The target is an ABM domain-containing protein from Actinomycetota. Its binding site lies mostly on two helical stretches and the loops beside them, and the binder is an antibody Fv.

Target sequence: MHAVVARSTINDFERGRQYLREKGIPSISQAPGFVAAQWVRLDEKTGTSMLTFESEEAANAAAEMLRTNPPAGDAVTINSIEVGEVVERV

Starting design: VH: QVHLVQSGSELKKPGASVKVSCKASGYEYPLFNVKWVRQAPGQGLEWMGWINDFLNKTAYAQGFTGRFVFSLDTSVDTAFLEISSLKTEDTGIYYCATRVVDIDKIDEDGGSYLDVWGRGTLVTVSS VL: QSVLTQPPSASGTPGQSVNISCSGSSSSIGDRVIYWYQQLPGTAPKLLIYREKPGSSGVPDRFSGSKSDTSASLAISGLRSEDEADYYCATLDLKTLKELFGGGTKLTVL

Here is the predicted structure of the unmutated complex.
Amino acid sequence: MHAVVARSTINDFERGRQYLREKGIPSISQAPGFVAAQWVRLDEKTGTSMLTFESEEAANAAAEMLRTNPPAGDAVTINSIEVGEVVERV
Amino acid sequence: QVHLVQSGSELKKPGASVKVSCKASGYEYPLFNVKWVRQAPGQGLEWMGWINDFLNKTAYAQGFTGRFVFSLDTSVDTAFLEISSLKTEDTGIYYCATRVVDIDKIDEDGGSYLDVWGRGTLVTVSS
Amino acid sequence: QSVLTQPPSASGTPGQSVNISCSGSSSSIGDRVIYWYQQLPGTAPKLLIYREKPGSSGVPDRFSGSKSDTSASLAISGLRSEDEADYYCATLDLKTLKELFGGGTKLTVL
Repeated sequence: MHAVVARSTINDFERGRQYLREKGIPSISQAPGFVAAQWVRLDEKTGTSMLTFESEEAANAAAEMLRTNPPAGDAVTINSIEVGEVVERV
Repeated sequence: QVHLVQSGSELKKPGASVKVSCKASGYEYPLFNVKWVRQAPGQGLEWMGWINDFLNKTAYAQGFTGRFVFSLDTSVDTAFLEISSLKTEDTGIYYCATRVVDIDKIDEDGGSYLDVWGRGTLVTVSS
Repeated sequence: QSVLTQPPSASGTPGQSVNISCSGSSSSIGDRVIYWYQQLPGTAPKLLIYREKPGSSGVPDRFSGSKSDTSASLAISGLRSEDEADYYCATLDLKTLKELFGGGTKLTVL
């Protein structure tokens, strides 16, 4: 398993959360090889997420899409996107 | 309830073209992902490929990389399968299918399963 | 290329239990999620089993799935005449992201 790890700046939490519920979750949940996702608010302005996929190929496809077509307009700014191996999961 | 409504049966001659439609109704989200499955008379299910609007990609199974074209118009929640240069061996039932997302029940791991299927479109190719 | 192999047919009498097998290579089954579809005569396929569990609230609990390292099995207890159908296992090829279907098993209820 591999994960897409993003770090972001939250410019408008309520608009970002609404986008996630109406479009983000419904679309990522249909990506090939999708397993699970967590979006974490670290503080008022800082977020991180982990999108877990069954393979590196699936994770890389999702990461490429997120880099070229960032979601949520100006509500959330993605600062970094990295793909890594999931070492352990429960 | 979510339904995939497919266009009606088609009778075609070899060399013609056909376009099958698959429209989502009762779904509160855009149709982001559609998979196509062929079933020749008396045969099993044959996966043809998928179109995914999130990835902005299509994938075709071996044997479907030429005359078969998937498209998706999210403005009307309709997927299309176009088959050009029809052959008699293209005769069969063509299903569209998708995974339905319920945001209130996303507590399980995801997957590539197909929980909503169209009723199928019979395409008959004969001289 | 990965292949999912099913017996072409299976049979049982009303009230019996039957198992339908789905065999693959180590790369097609292993730790992967296996799906089962039911196709009643003249109808579209229906999701039956997802991760060894019924795929929808309308699937009776007498249908169940199991999996080992190289095979999956659909179990049907208390067979009924309406269970006469074709059954397909399926999975995702993790490298190509393409779907794999088994060849299907025709279940006859005698």

Residues are numbered sequentially along each chain. On the target, a helical stretch from Arg21 to Gln30 leads into a loop from Ala31 to Phe34, and a second runs from Glu57 to Leu66, just after Glu54 and Ser55. All structures and effects here are computed, not measured. Each mutant is compared with the reference, the best design so far.

Taken as a pair, heavy-chain phenylalanine 32 to tyrosine and light-chain leucine 94 to valine appear to favor predicted binding. In CDR-H1, Tyr32 keeps the ring against target Pro26 and Ser27 but leaves Lys23. In CDR-L3, the smaller Val94 retains the contact with target Glu54 and the backbone hydrogen bond to Ser55, and now also rests against Ser55. Their shares cannot be separated, and both enter the reference.

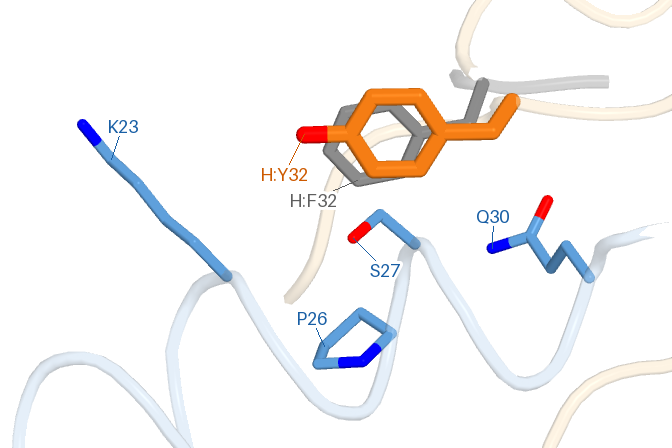
Heavy-chain phenylalanine 32 to tyrosine near target Lys23, Pro26, Ser27 and Gln30, with the old side chain gray, the new one orange and target residues blue. The close-ups each come from a single predicted structure, whose polar contacts are dashed; the discussion ignores those that don't recur across predictions.

Note: heavy-chain proline 30 to serine is expected to leave the complex about as stable. This CDR-H1 residue trades a glancing contact with target Glu22 for a backbone hydrogen bond to Gln30, with no clear net benefit. The reference stands.

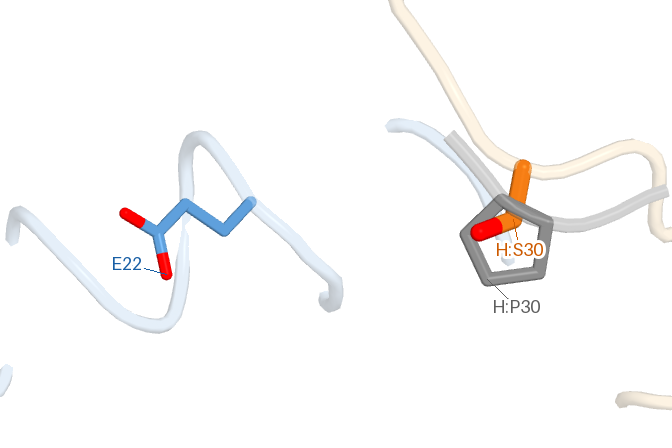
Heavy-chain proline 30 to serine beside target Glu22.

Think of light-chain leucine 92 to lysine as neutral for predicted binding. The CDR-L3 leucine only grazes target Pro32, Gly33 and Glu54, whereas lysine forms a salt bridge with Glu54. Other contacts come and go, including the loss of light-chain Val94 against Glu54, which may offset the new charge pair. Leucine stays.

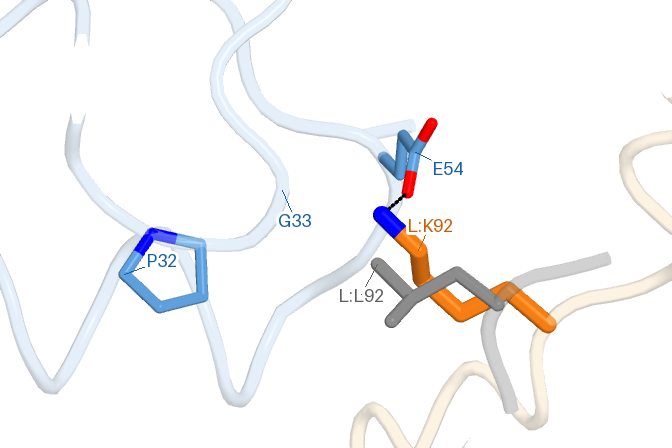
Light-chain leucine 92 to lysine near target Pro32, Gly33 and Glu54.

Introduce heavy-chain isoleucine 106 to leucine and the computed binding improves. In CDR-H3, isoleucine has no lasting contact, while leucine, branching farther from the backbone, reaches the hydrophobic target Ile25. Heavy-chain Tyr113 also meets target Phe34 and light-chain Tyr50 hydrogen-bonds to Glu54, though heavy-chain Phe54 leaves Leu66. The gain may therefore be partly indirect. This mutant becomes the reference.

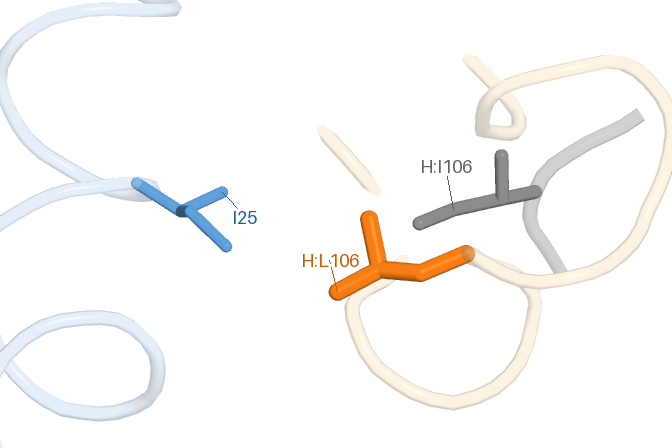
Heavy-chain isoleucine 106 to leucine beside target Ile25.

The mutant with heavy-chain phenylalanine 54 to leucine is predicted to bind far less tightly than the reference. The CDR-H2 ring lies against target Ser27, Ile28 and Met65, spanning both helical stretches. With leucine, no reliable bound arrangement emerges, suggesting that hydrophobicity without the broad ring is insufficient. Phenylalanine stays.

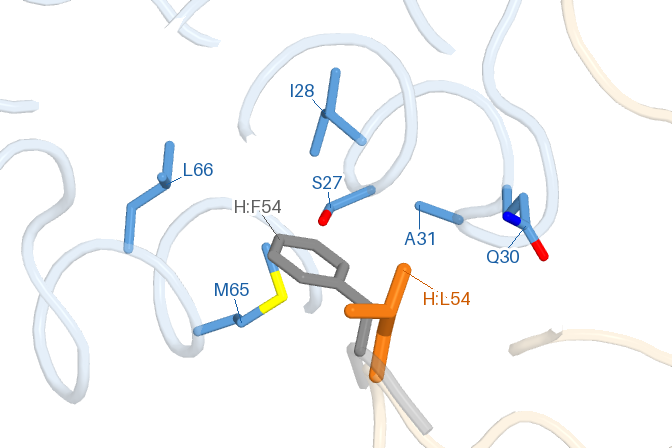
Heavy-chain phenylalanine 54 to leucine near target Ser27, Ile28, Met65 and Leu66.

Taken on its own, heavy-chain phenylalanine 54 to histidine appears to strongly disfavor binding in the model. The complex again cannot be placed with confidence, and the mutation is dropped. Histidine is flat but smaller and more polar, so the patch around target Ile28 and Met65 probably needs both size and nonpolar character.

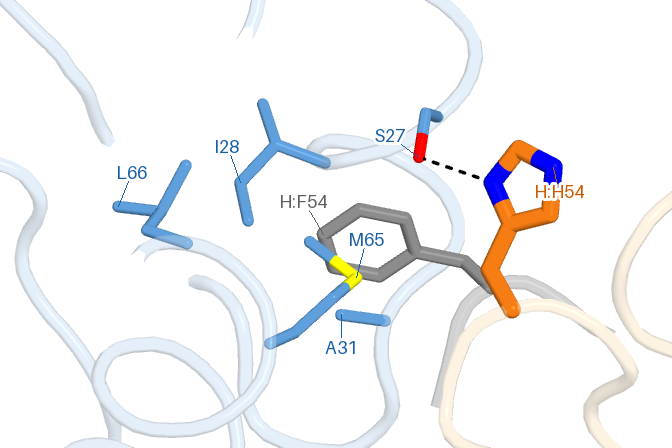
Heavy-chain phenylalanine 54 to histidine near target Ile28, Ala31 and Met65.

Note: combining heavy-chain tryptophan 50 to serine, heavy-chain phenylalanine 54 to tyrosine and light-chain lysine 95 to arginine is expected to weaken the complex greatly. In the reference, CDR-H2 Trp50 covers target Pro32, Phe54 sits in its nonpolar patch, and CDR-L3 Lys95 leans on target Glu57. The mutant has no dependable binding geometry. Removing the large tryptophan ring is a plausible cause, but no mutation is isolated, and none is kept.

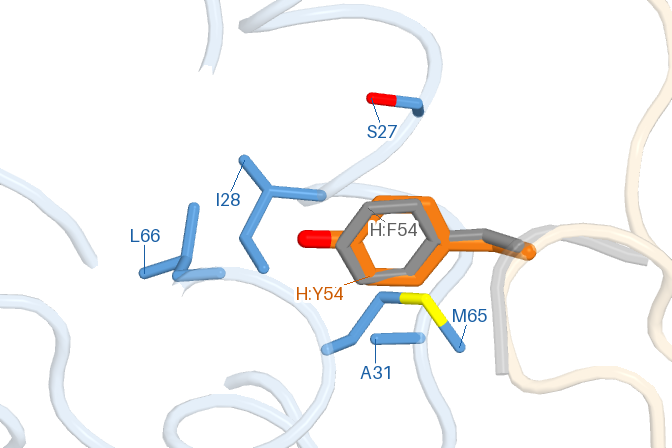
Heavy-chain phenylalanine 54 to tyrosine near target Ser27, Ile28 and Met65.

Think of light-chain arginine 51 to isoleucine as an even trade in modelled binding. This CDR-L2 residue exchanges a salt bridge with target Glu54 for nonpolar contact with Met1 and Val35. Nearby contacts reshuffle, and light-chain Val94 loses its hydrogen bond to Ser55. Either chemistry seems acceptable, and arginine remains.

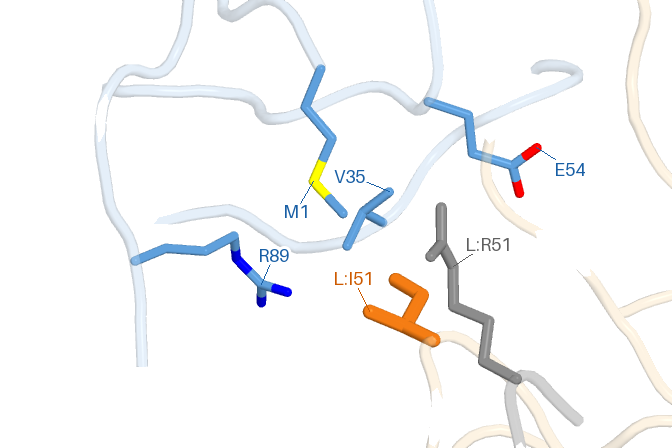
Light-chain arginine 51 to isoleucine near target Met1, Val35, Glu54 and Arg89.

Introduce heavy-chain leucine 31 to tyrosine, phenylalanine 54 to tyrosine and tyrosine 113 to phenylalanine, and predicted binding declines. Position 31 still only brushes target Gln30. Tyr54 keeps Met65 and meets Ala31 but leaves Ser27 and Ile28. Phe113 stays on target Phe34 but, lacking a hydroxyl, loses the hydrogen bond to the Val35 backbone. Contacts with target Pro26, Gln30 and Ala58 are lost elsewhere. Either hydroxyl change could contribute, and the reference is retained.

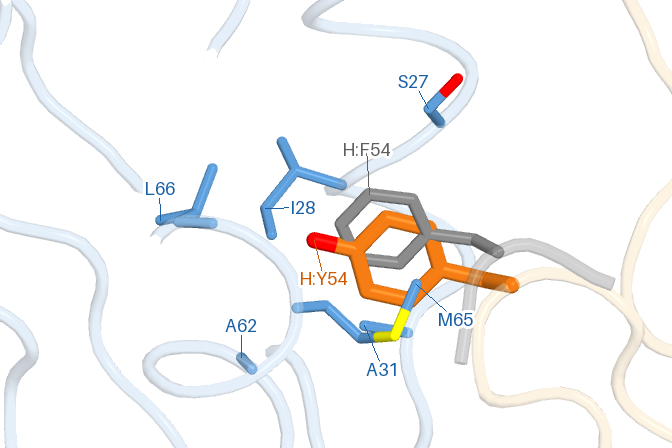
Heavy-chain phenylalanine 54 to tyrosine near target Ser27, Ile28, Ala31 and Met65.

The mutant combining heavy-chain asparagine 52 to lysine, heavy-chain arginine 99 to threonine and light-chain leucine 97 to alanine is predicted to bind far more weakly. In the reference, CDR-H2 Asn52 hydrogen-bonds to the target Gln30 backbone and touches Pro32, CDR-H3 Arg99 skims Gln30, and CDR-L3 Leu97 contacts Pro32 and Ala58. No credible complex is found. Disturbing the fit around Pro32 may be responsible, but the effects are entangled, and all are discarded.

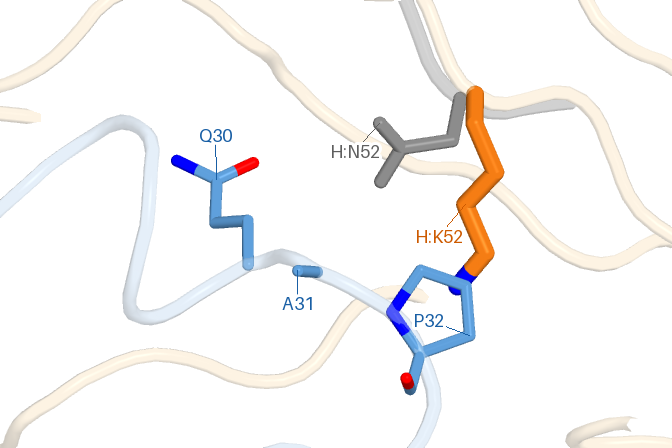
Heavy-chain asparagine 52 to lysine, laid onto the reference pose near target Gln30, Ala31 and Pro32.

Taken on its own, light-chain leucine 97 to glycine appears to sharply reduce predicted binding. Glycine has no side chain to reach target Pro32 and Ala58, and the binder's placement becomes uncertain. Together with the alanine-containing mutant, this suggests a need for nonpolar bulk here. Leucine stays.

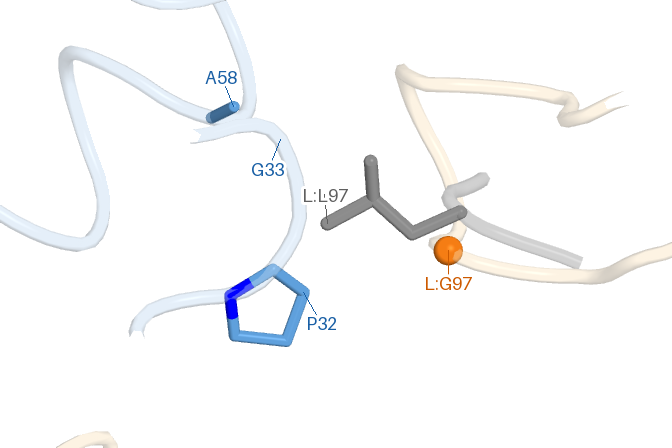
Light-chain leucine 97 to glycine, laid onto the reference pose near target Pro32, Gly33 and Ala58.

Note: heavy-chain leucine 31 to isoleucine, heavy-chain valine 100 to leucine and light-chain arginine 32 to tyrosine are together expected to strengthen the complex. As before, CDR-H1 position 31 grazes target Gln30, CDR-H3 position 100 rests on it, and CDR-L1 position 32 makes no persistent contact. Heavy-chain Ile103 gains a backbone hydrogen bond to target Arg21, while light-chain Lys95 leaves Glu57. These shifts single out no cause, and all three mutations join the reference.

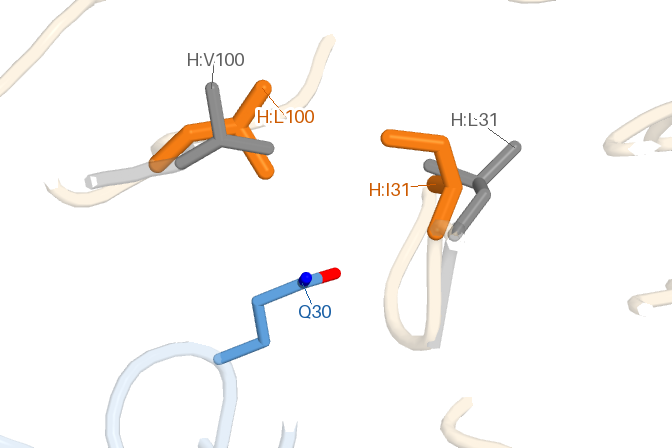
Heavy-chain valine 100 to leucine and leucine 31 to isoleucine around target Gln30.

Think of heavy-chain asparagine 33 to tyrosine as neutral for computed binding. The CDR-H1 residue keeps its packing and backbone hydrogen bond with target Gln30 and adds Pro32, while light-chain Lys95 regains Glu57. The backbone bond, available to either residue, may matter more than side-chain size. Asparagine is retained.

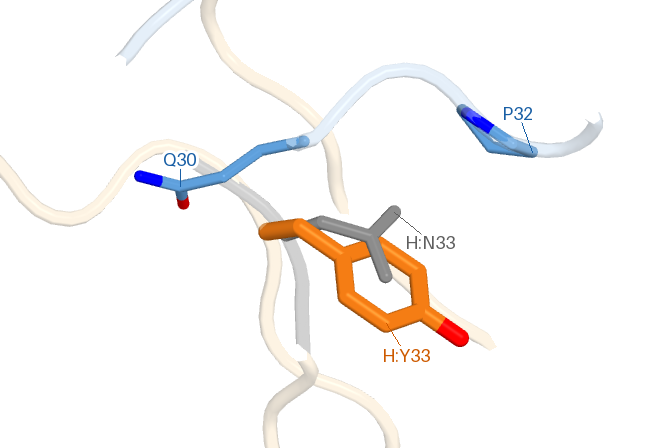
Heavy-chain asparagine 33 to tyrosine near target Gln30 and Pro32.

Introduce heavy-chain glutamate 28 to asparagine and predicted binding improves. Neither residue holds a contact with the target from this CDR-H1 position, though light-chain Lys95 returns to target Glu57. Removing a negative charge might ease long-range repulsion, but the contacts do not explain the gain. Asn28 is carried forward.

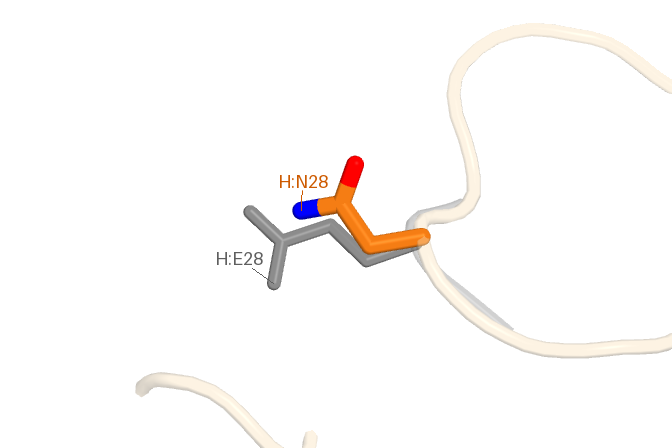
Heavy-chain glutamate 28 to asparagine, with no target residue close enough to draw.

The mutant with heavy-chain proline 30 to serine, made on this newer background, is predicted to bind more tightly than the reference. Both residues make a backbone hydrogen bond to target Gln30. Heavy-chain Phe54 extends to target Ala62 and Leu66, while hydrogen bonds to Arg21, Val35 and Glu54 disappear elsewhere. A freer backbone may let the ring settle better, but the earlier neutral result suggests this depends on the surrounding sequence. Ser30 enters the reference.

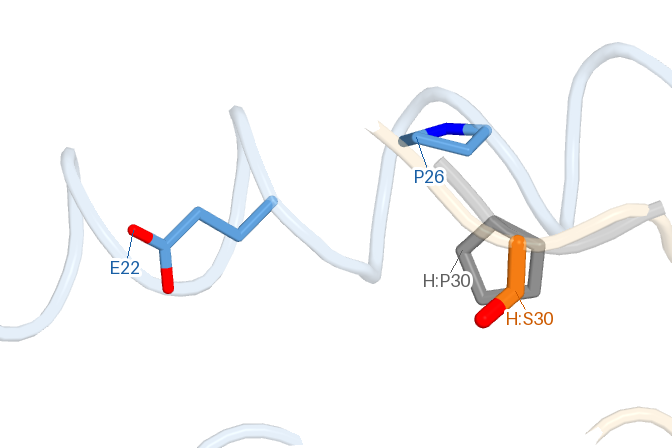
Heavy-chain proline 30 to serine near target Glu22 and Pro26.

Taken on its own, heavy-chain tyrosine 27 to tryptophan appears to disfavor modelled binding. The tyrosine makes only slight contact with target Gln30, and tryptophan loses even that. So small a change explains little, although the larger ring may fit CDR-H1 poorly. Tyrosine stays.

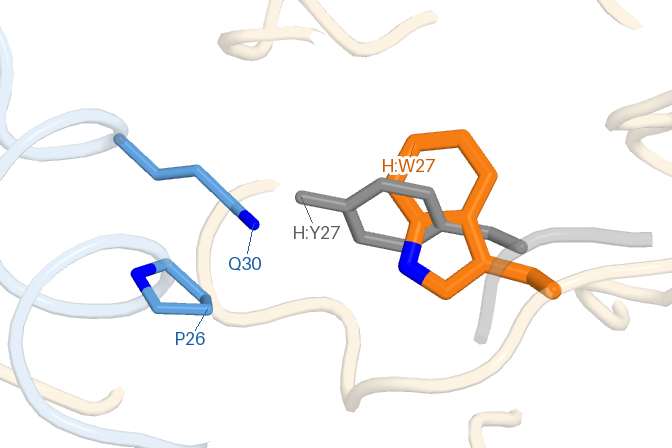
Heavy-chain tyrosine 27 to tryptophan near target Pro26 and Gln30.

Note: heavy-chain phenylalanine 54 to asparagine is expected to weaken the complex severely. The ring now contacts target Ser27, Ile28, Ala31, Ala62, Met65 and Leu66. A small polar amide is a poor match for this largely hydrophobic surface, and no trustworthy pose results. The reference holds.

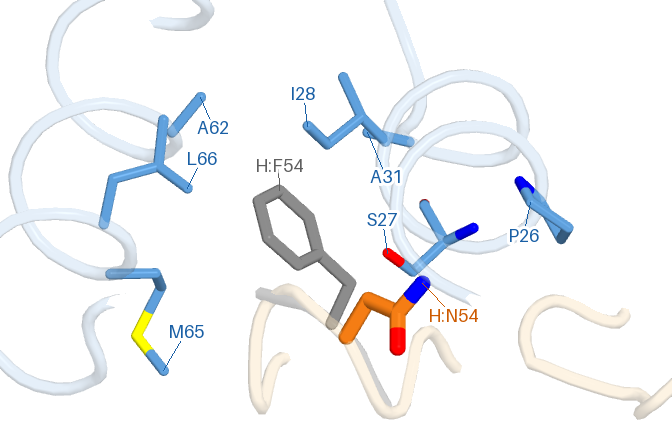
Heavy-chain phenylalanine 54 to asparagine, laid onto the reference pose near target Ile28, Ala62, Met65 and Leu66.

Think of heavy-chain leucine 106 to glycine as a large downgrade to predicted binding. Leucine by now only brushes target Arg21 and Ile25, and glycine keeps neither contact. Heavy-chain Leu55 gains target Pro32 and Tyr113 recovers its bond to Val35, so the contacts hardly account for the drop. Leucine may help hold CDR-H3 in shape, and it stays.

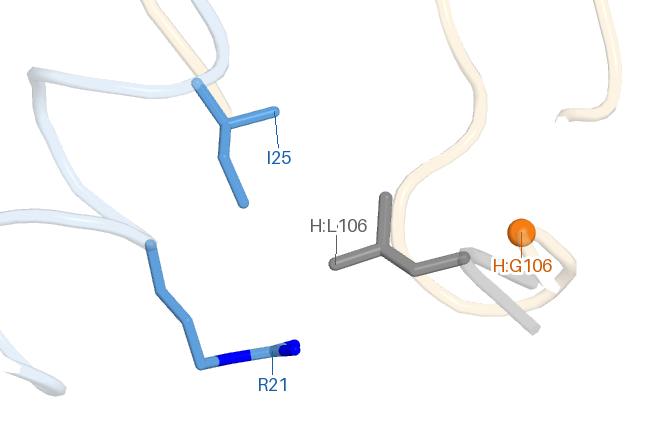
Heavy-chain leucine 106 to glycine near target Arg21 and Ile25.

The best design overall is the current reference, predicted to bind far better than the start, with a confidently modelled interface. It carries heavy-chain Asn28, Ser30, Ile31, Tyr32, Leu100 and Leu106, plus light-chain Tyr32 and Val94.

Final design: VH: QVHLVQSGSELKKPGASVKVSCKASGYNYSIYNVKWVRQAPGQGLEWMGWINDFLNKTAYAQGFTGRFVFSLDTSVDTAFLEISSLKTEDTGIYYCATRLVDIDKLDEDGGSYLDVWGRGTLVTVSS VL: QSVLTQPPSASGTPGQSVNISCSGSSSSIGDYVIYWYQQLPGTAPKLLIYREKPGSSGVPDRFSGSKSDTSASLAISGLRSEDEADYYCATLDVKTLKELFGGGTKLTVL

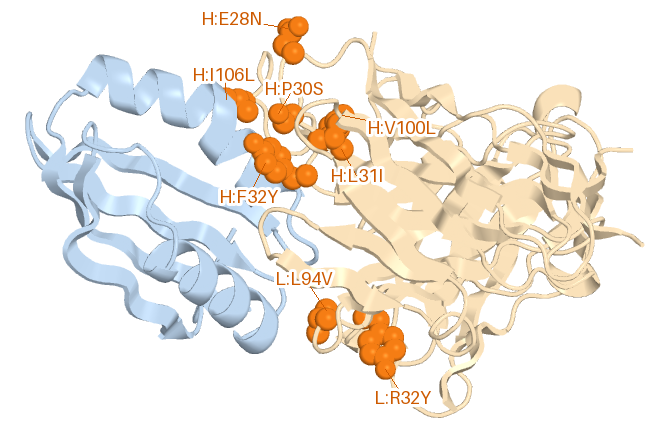
The whole final complex, with the target pale blue, the binder pale orange and side chains that differ from the start as orange spheres.

For this target, the predictions favor phenylalanine at heavy-chain 54, against target Ile28, Ala62, Met65 and Leu66, and nonpolar bulk around target Pro32 from light-chain Leu97 and probably heavy-chain Trp50. The modelled interface also uses CDR-H1 backbone atoms and heavy-chain Asn52 to hydrogen-bond with target Gln30, and the rings of heavy-chain Tyr29 and Tyr32 to cover Pro26. Leucine is preferred at heavy-chain 106, near target Ile25, as are asparagine at 28 and, in this background, serine at 30. Around target Glu54, neither adding nor exchanging a salt bridge makes a clear difference. The predictions argue against smaller or more polar residues at heavy-chain 54, glycine at light-chain 97 or heavy-chain 106, and tryptophan at heavy-chain 27.